# Nanobody design against a YybH family protein

The target was a YybH family protein from Phenylobacterium sp.

Target sequence: MRSEIEATLAKWVEAYGRQDPAALAALYTPDALFFGGSGGLYRGQDGARAYFSAMPTRVKPSMVFRDVTLMPLGEDAVNVAMIGAAGAEGADPRDIRFSQTHVRTPDGWRIASHHGSVG

Starting nanobody, numbered sequentially along the chain: QVQLQESGGGLVQPGGSLRLSCAASGRTLSDGAVSWFRQAPGKEREFVAVARFSDDTTFYADSVQGRFTVSRDDAKNTVYLQMNSLKPEDTAVYYCAIPDEDSPYPDLRYWGQGTQVTVSS

Every structure and binding outcome described here was computed, and none was measured.

## The binder's CDR2 and the ends of CDR3

The first candidate, with histidine in place of Phe59 in CDR2 and glycine in place of Pro99 in CDR3, was predicted to be neutral. His59 kept the phenylalanine's packing against the target's Asp46, Arg49 and Ala50 and added hydrogen bonds to Asp46, while Gly99 gave up the proline's contact with the target's Pro56. Gain and loss may have cancelled. The starting design remained the baseline.

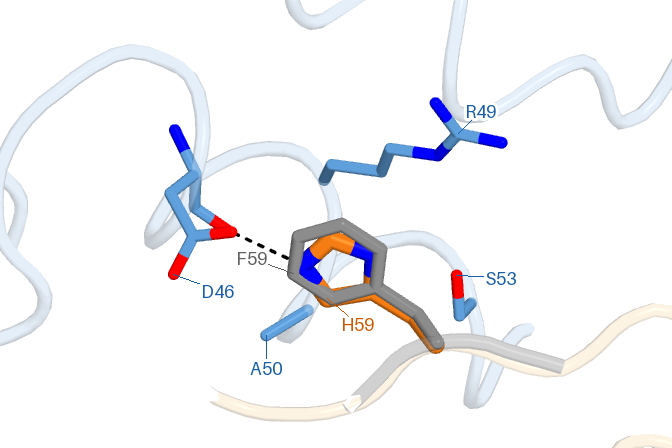
Histidine in place of Phe59 near the target's Asp46, Arg49 and Ala50, with the old side chain gray, the new one orange and target residues blue. Each close-up shows one of several predicted models, with close polar atoms joined by dashes; the text follows the consensus of the predictions, so the two can differ.

With phenylalanine in place of Leu108 in CDR3, the nanobody was predicted to bind more tightly. Leucine had offered only a backbone hydrogen bond to the target's Ser38. Phenylalanine kept it and also packed against the target's Gly39, Tyr51 and Ala54. Glycine leaves the backbone exposed, which plausibly suited a flat ring. This candidate became the baseline.

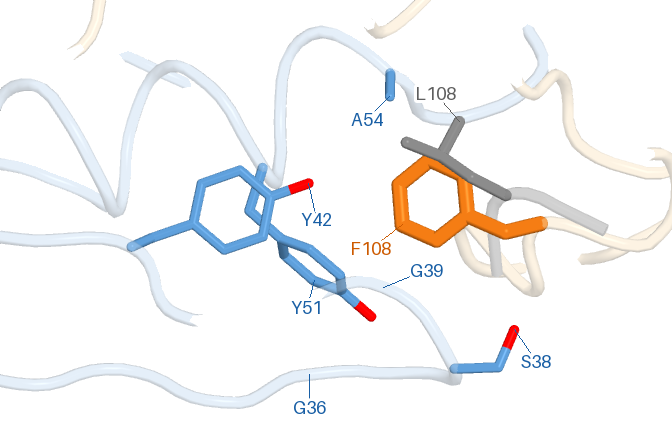
Phenylalanine in place of Leu108, with the target's Ser38, Gly39, Tyr51 and Ala54.

## The binder's CDR1 and the middle of CDR3

Valine in place of Ser35 in CDR1 was predicted to be severely damaging. Serine had only grazed the target's Ala54, and valine made similarly faint contact with Ala54 and Tyr42. Elsewhere, the binder's Arg45 and Asp107 lost hydrogen bonds to the target's Ser38. The branched side chain may have disturbed its neighbours, though its own contacts did not explain so large a drop.

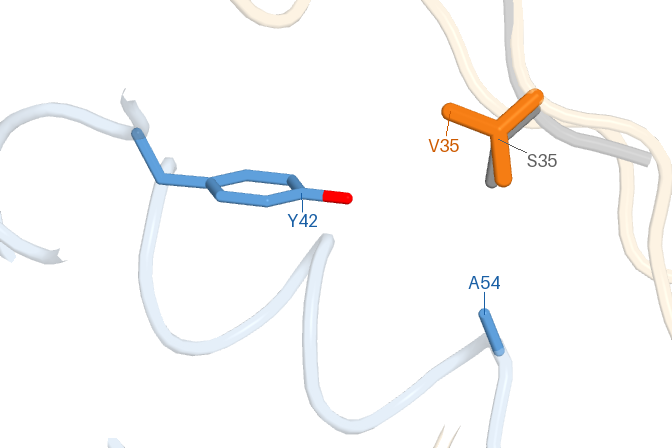
Valine in place of Ser35, with the target's Tyr42 and Ala54.

Glutamate in place of Asp102 in CDR3 was predicted to be tolerated. Aspartate had formed a salt bridge with the target's Arg58, whereas the longer glutamate merely brushed the target's Val59. That charge pair therefore seemed to contribute little. The baseline was unchanged.

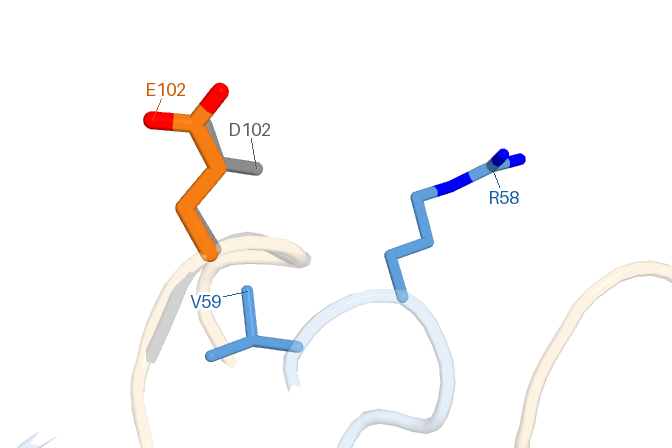
Glutamate in place of Asp102, with the target's Arg58 and Val59.

The next candidate combined methionine in place of Phe59, phenylalanine in place of Tyr105 and leucine in place of Pro106, and the modelled interface improved. Met59 lay along the target's helix at Asp46, Arg49 and Ala50. Phe105 lost the tyrosine's hydrogen bond to the target's Arg94 but packed against Arg94, Ile96 and Val118. Leu106, like proline, met the target's Tyr51, Ala54 and Met55. Nonpolar side chains may have fitted these largely hydrophobic surfaces better, but no single mutation could be credited. All three were carried forward.

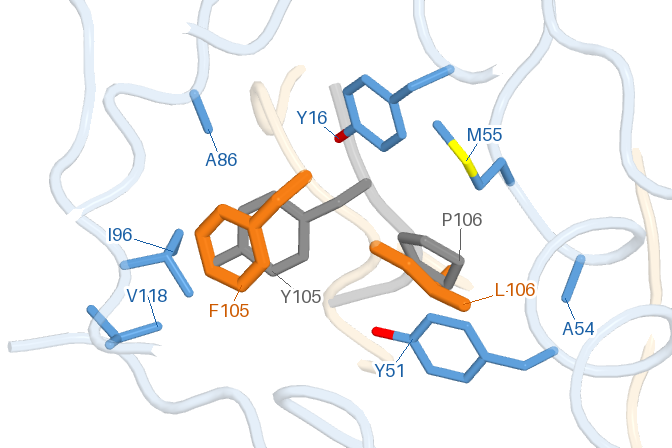
Phenylalanine in place of Tyr105 and leucine in place of Pro106, with the target's Tyr51, Met55, Ile96 and Val118.

Serine in place of Thr57 in CDR2, together with glutamate in place of Pro104 in CDR3, underperformed in silico. Position 57 lost only a faint touch on the target's Ser53. Glu104 gained a salt bridge with the target's Arg94 but lacked the proline's backbone hydrogen bond to the target's Tyr16. Losing proline's rigidity may have cost more than the charge pair returned.

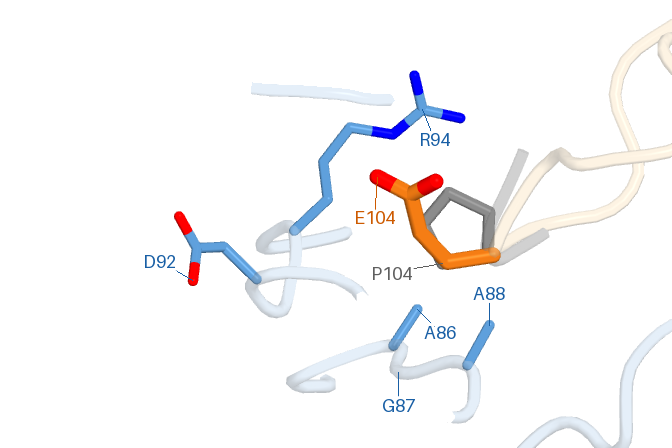
Glutamate in place of Pro104, with the target's Ala86, Gly87, Ala88 and Arg94.

Leucine in place of Ala33 in CDR1, paired with leucine in place of Phe105, was predicted to be advantageous. Leu33 rested on the target's Ala54, as alanine had. Leu105 kept the target's Ile96 and Val118 as partners and exchanged Arg94 for Ser117, so this strand surface evidently did not need an aromatic ring. The binder's framework also gained a salt bridge, from Glu46 to the target's Arg43. The pair entered the baseline, their separate contributions unknown.

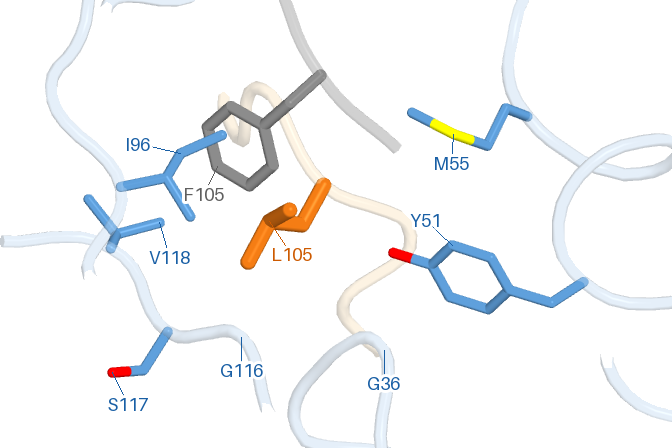
Leucine in place of Phe105, with the target's Ile96, Ser117 and Val118.

## The target's Ser38 loop and the helix around Ala54

With lysine in place of Phe108, the nanobody was predicted to bind much more weakly. Phenylalanine had packed on the target's Gly39 and hydrogen-bonded through its backbone to the target's Ser38, but lysine found no lasting partner. The nanobody shifted, and its Phe37 came away from the target's Gly40 and Tyr42. A flexible, charged side chain was probably a poor match for this uncharged loop.

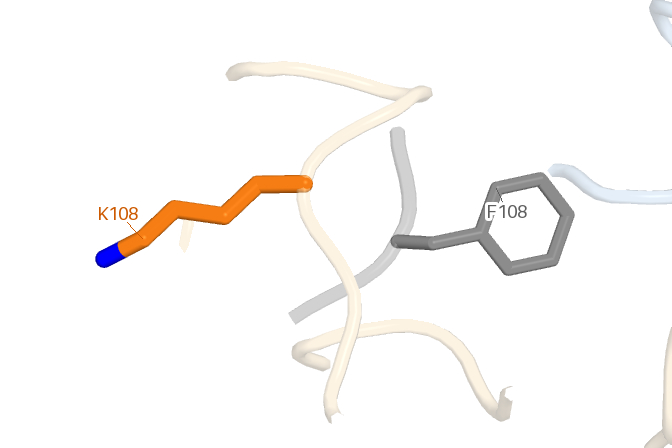
Lysine in place of Phe108, with the old binder laid onto the new pose and no target residue close enough to draw.

Tryptophan in place of Met59 made little difference to predicted binding. It covered the same target residues, Arg49, Ala50 and Ser53, and added a hydrogen bond to Ser53. This helix face appeared to accept side chains of quite different sizes. Methionine stayed in the baseline.

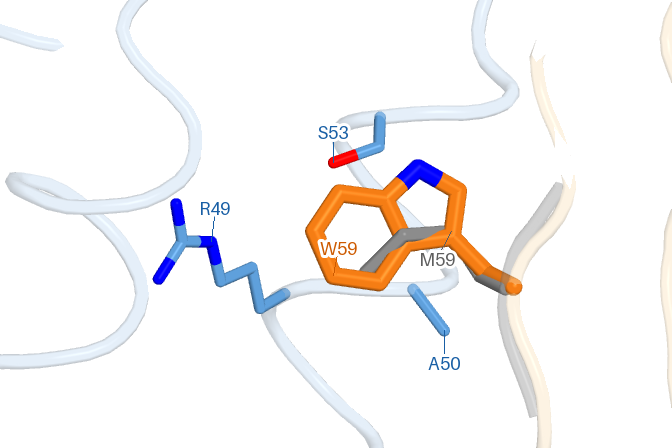
Tryptophan in place of Met59, with the target's Arg49, Ala50 and Ser53.

The modelled interface deteriorated sharply with asparagine in place of Leu106 and leucine in place of Asp107. Asn106 added hydrogen bonds but set a polar amide against the target's Tyr51, Ala54 and Met55. Leu107 touched the target's Gly37 and lost the aspartate's hydrogen bonds to Ser38. Either mismatch, polar on a hydrophobic patch or nonpolar at a hydrogen-bonding site, could have been responsible.

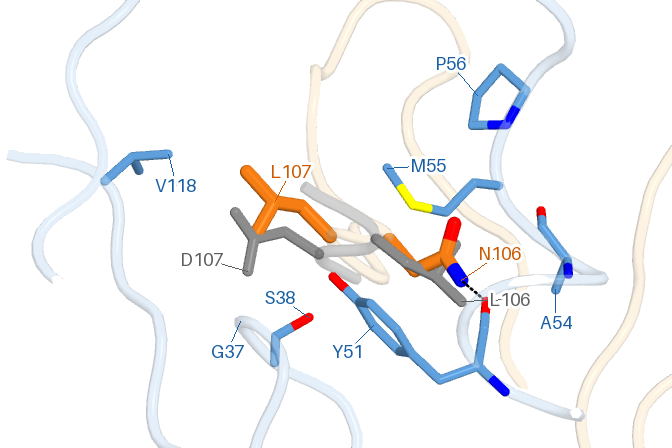
Asparagine in place of Leu106 and leucine in place of Asp107, with the target's Gly37, Ser38, Tyr51 and Met55.

A candidate carrying aspartate in place of Arg52 in CDR2, aspartate in place of Leu106 and tyrosine in place of Asp107 was predicted to be strongly deleterious. No reliable binding arrangement emerged, so its contacts could not be read. In the baseline, Arg52 had hydrogen-bonded to the target's backbone at Ser53, Ala54 and Met55. Carbonyls at the end of a helix generally suit a positive donor and repel an acid, although the other two mutations also replaced contact residues.

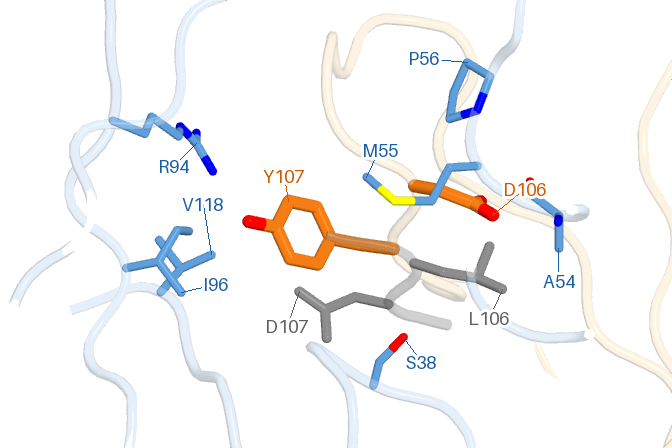
Aspartate in place of Leu106 and tyrosine in place of Asp107, with the target's Ser38, Ala54 and Met55.

## The target's strand surface and the edges beside it

Tyrosine in place of Arg52, along with methionine in place of Leu105, was predicted to weaken binding. Tyr52 still hydrogen-bonded to the target's backbone at Ser53 and Ala54, but no longer at Met55. Met105 kept the leucine's contacts and extended to the target's Gly36 and Gly116. The broader packing brought no net gain, perhaps because the helix end had lost arginine's charge.

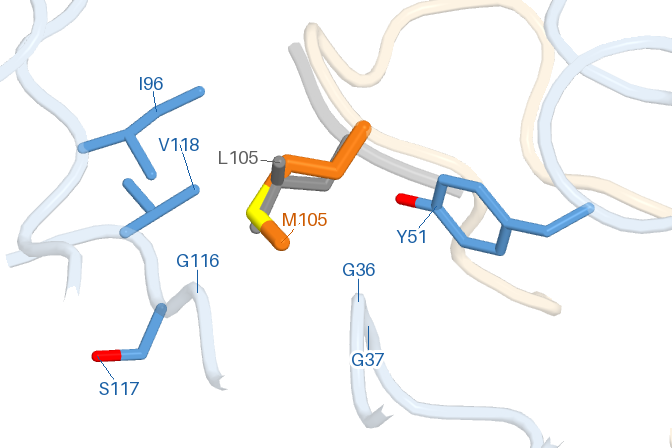
Methionine in place of Leu105, with the target's Gly36, Ile96, Gly116 and Val118.

Another candidate had isoleucine in place of Leu33, methionine in place of Leu105 and isoleucine in place of Leu106, and it underperformed in silico. Ile33 still met the target's Ala54, while Met105 lacked the contact with the target's Ser117. Ile106 reached the target's Phe52 and Met55 but lost the backbone hydrogen bond to Tyr51, and the nanobody moved. Since all three mutations were hydrophobic, shape was the likelier problem.

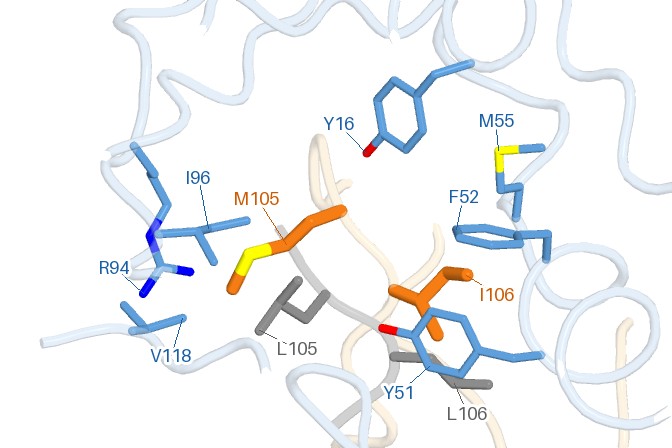
Methionine in place of Leu105 and isoleucine in place of Leu106, with the target's Tyr51, Phe52, Met55 and Ile96.

Methionine in place of Leu105, this time with tyrosine in place of Leu106, was predicted to be highly damaging. Both touched more of the target, Met105 adding Gly36, Gly37 and Gly116, and Tyr106 adding Met55 and Pro56. However, the binder's Asp107 lost a hydrogen bond to the target's Ser38 and its Pro104 left the target's Ile96. The bulky ring may have displaced the surrounding loop.

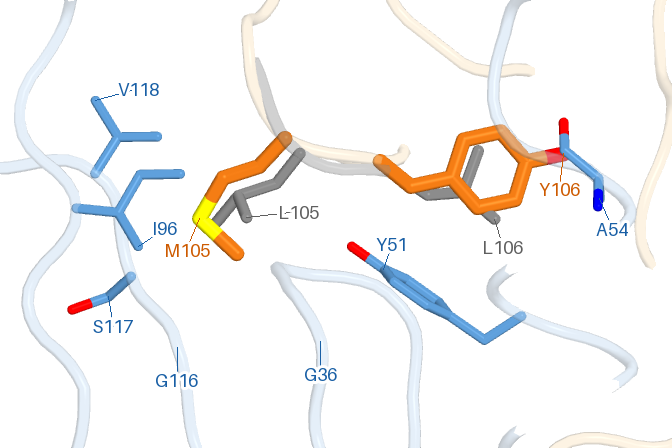
Methionine in place of Leu105 and tyrosine in place of Leu106, with the target's Tyr51, Ala54, Ile96 and Val118.

With valine in place of Leu33 and aspartate in place of Pro104, the modelled interface deteriorated. Val33 retained contact with the target's Ala54. Asp104 formed salt bridges with the target's Arg58 and Arg94 but gave up the proline's packing on Ile96 and Val118. As with glutamate here, charge pairing seemed a poor trade for proline, though neither acid was tried alone.

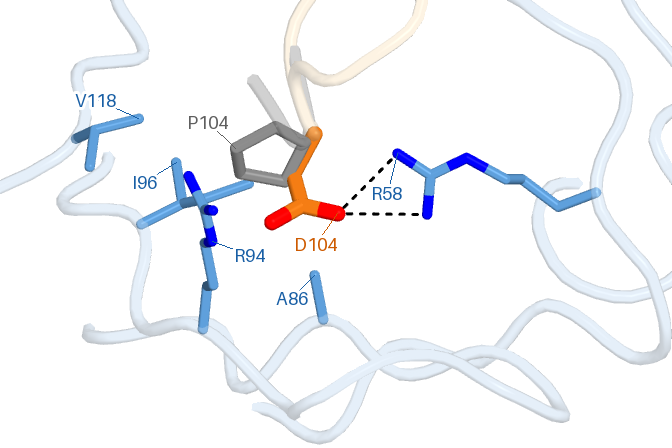
Aspartate in place of Pro104, with the target's Arg58, Arg94, Ile96 and Val118.

## The CDR3 stretch facing the target's Ser38

Leucine in place of Phe108, restoring the starting residue, was predicted to bind far more weakly. The backbone hydrogen bond to the target's Ser38 survived, but packing on the target's Gly39 disappeared, as did the hydrogen bond from the binder's Arg45 to Ser38. This single mutation suggested that the ring offered something hydrophobicity alone could not.

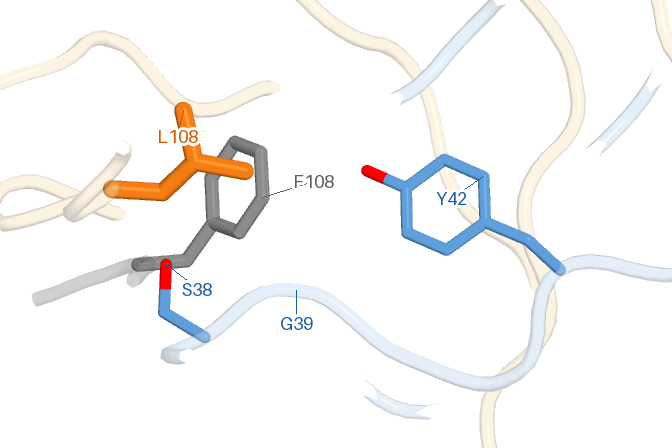
Leucine in place of Phe108, with the target's Ser38, Gly39 and Tyr42.

Proline in place of Leu105, combined with leucine in place of Phe108, was predicted to be deleterious. Pro105 only skimmed the target's Ile96 and no longer reached Ser117 or Val118, while Leu108 again missed the target's Gly39. The contacts did not explain why the drop was milder than with Leu108 alone.

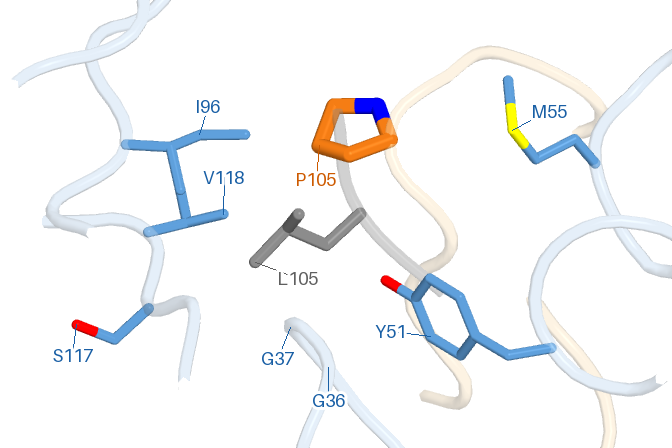
Proline in place of Leu105, with the target's Ile96, Ser117 and Val118.

Serine in place of Asp107 was predicted to be neutral. It lost the aspartate's hydrogen bond to the side chain of the target's Ser38, but kept the one to that residue's backbone and packed against it. A small polar group thus appeared sufficient without a charge. The baseline kept aspartate.

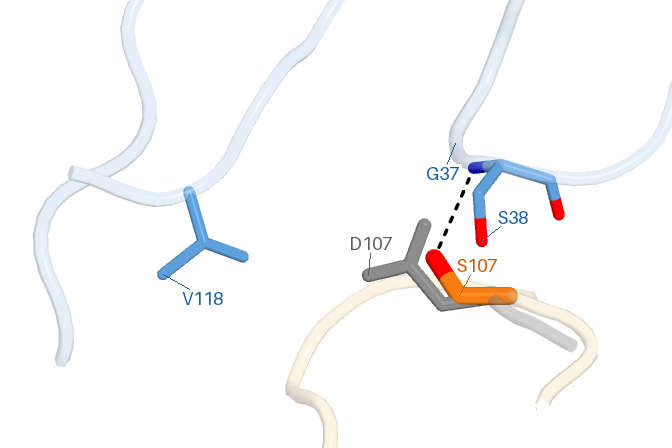
Serine in place of Asp107, with the target's Gly37, Ser38 and Val118.

## The whole interface

The best design carried Leu33, Met59, Leu105, Leu106 and Phe108. It far outperformed the starting nanobody in silico, and its interface was predicted with confidence.

Final sequence: QVQLQESGGGLVQPGGSLRLSCAASGRTLSDGLVSWFRQAPGKEREFVAVARFSDDTTMYADSVQGRFTVSRDDAKNTVYLQMNSLKPEDTAVYYCAIPDEDSPLLDFRYWGQGTQVTVSS

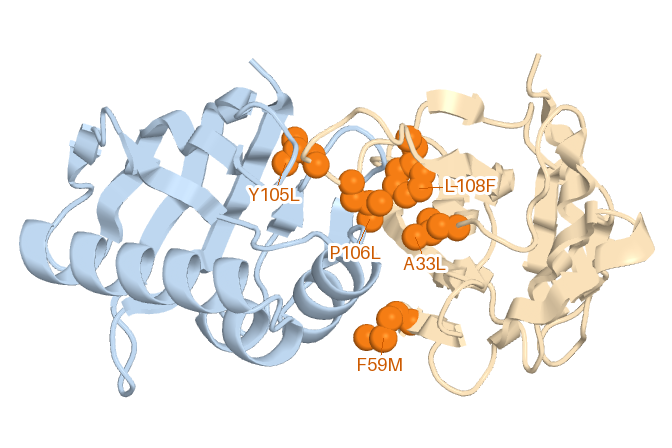
The final complex, with the target pale blue, the binder pale orange and side chains that differ from the start as orange spheres.

The predictions favored an aromatic ring at binder position 108, against the target's Gly39, most clearly of all, and disfavored leucine or lysine there. Next to it, binder position 107 suited a small hydrogen-bonding residue, aspartate or serine, facing the target's Ser38.

They also favored leucine at binder position 105, on the target's Ile96 and Val118, and at 106, on the target's Tyr51 and Ala54. Pro104 and Arg52 of the binder appeared worth keeping, and its Leu33 sat well on the target's Ala54. These preferences were less certain because they came from combined mutations. Binder position 59 was permissive, and the framework's Phe37, Arg45 and Phe47 supplied further contacts around the target's Ser38 to Tyr42.

The predictions argued against valine at binder position 35 and, more tentatively, against acids at 52 or 104, polar or bulky residues at 106 and large hydrophobic ones at 107. Extra salt bridges or broader contact did not by themselves improve predicted binding, which seemed to depend more on well-fitting nonpolar side chains flanked by hydrogen bonds to the target's backbone.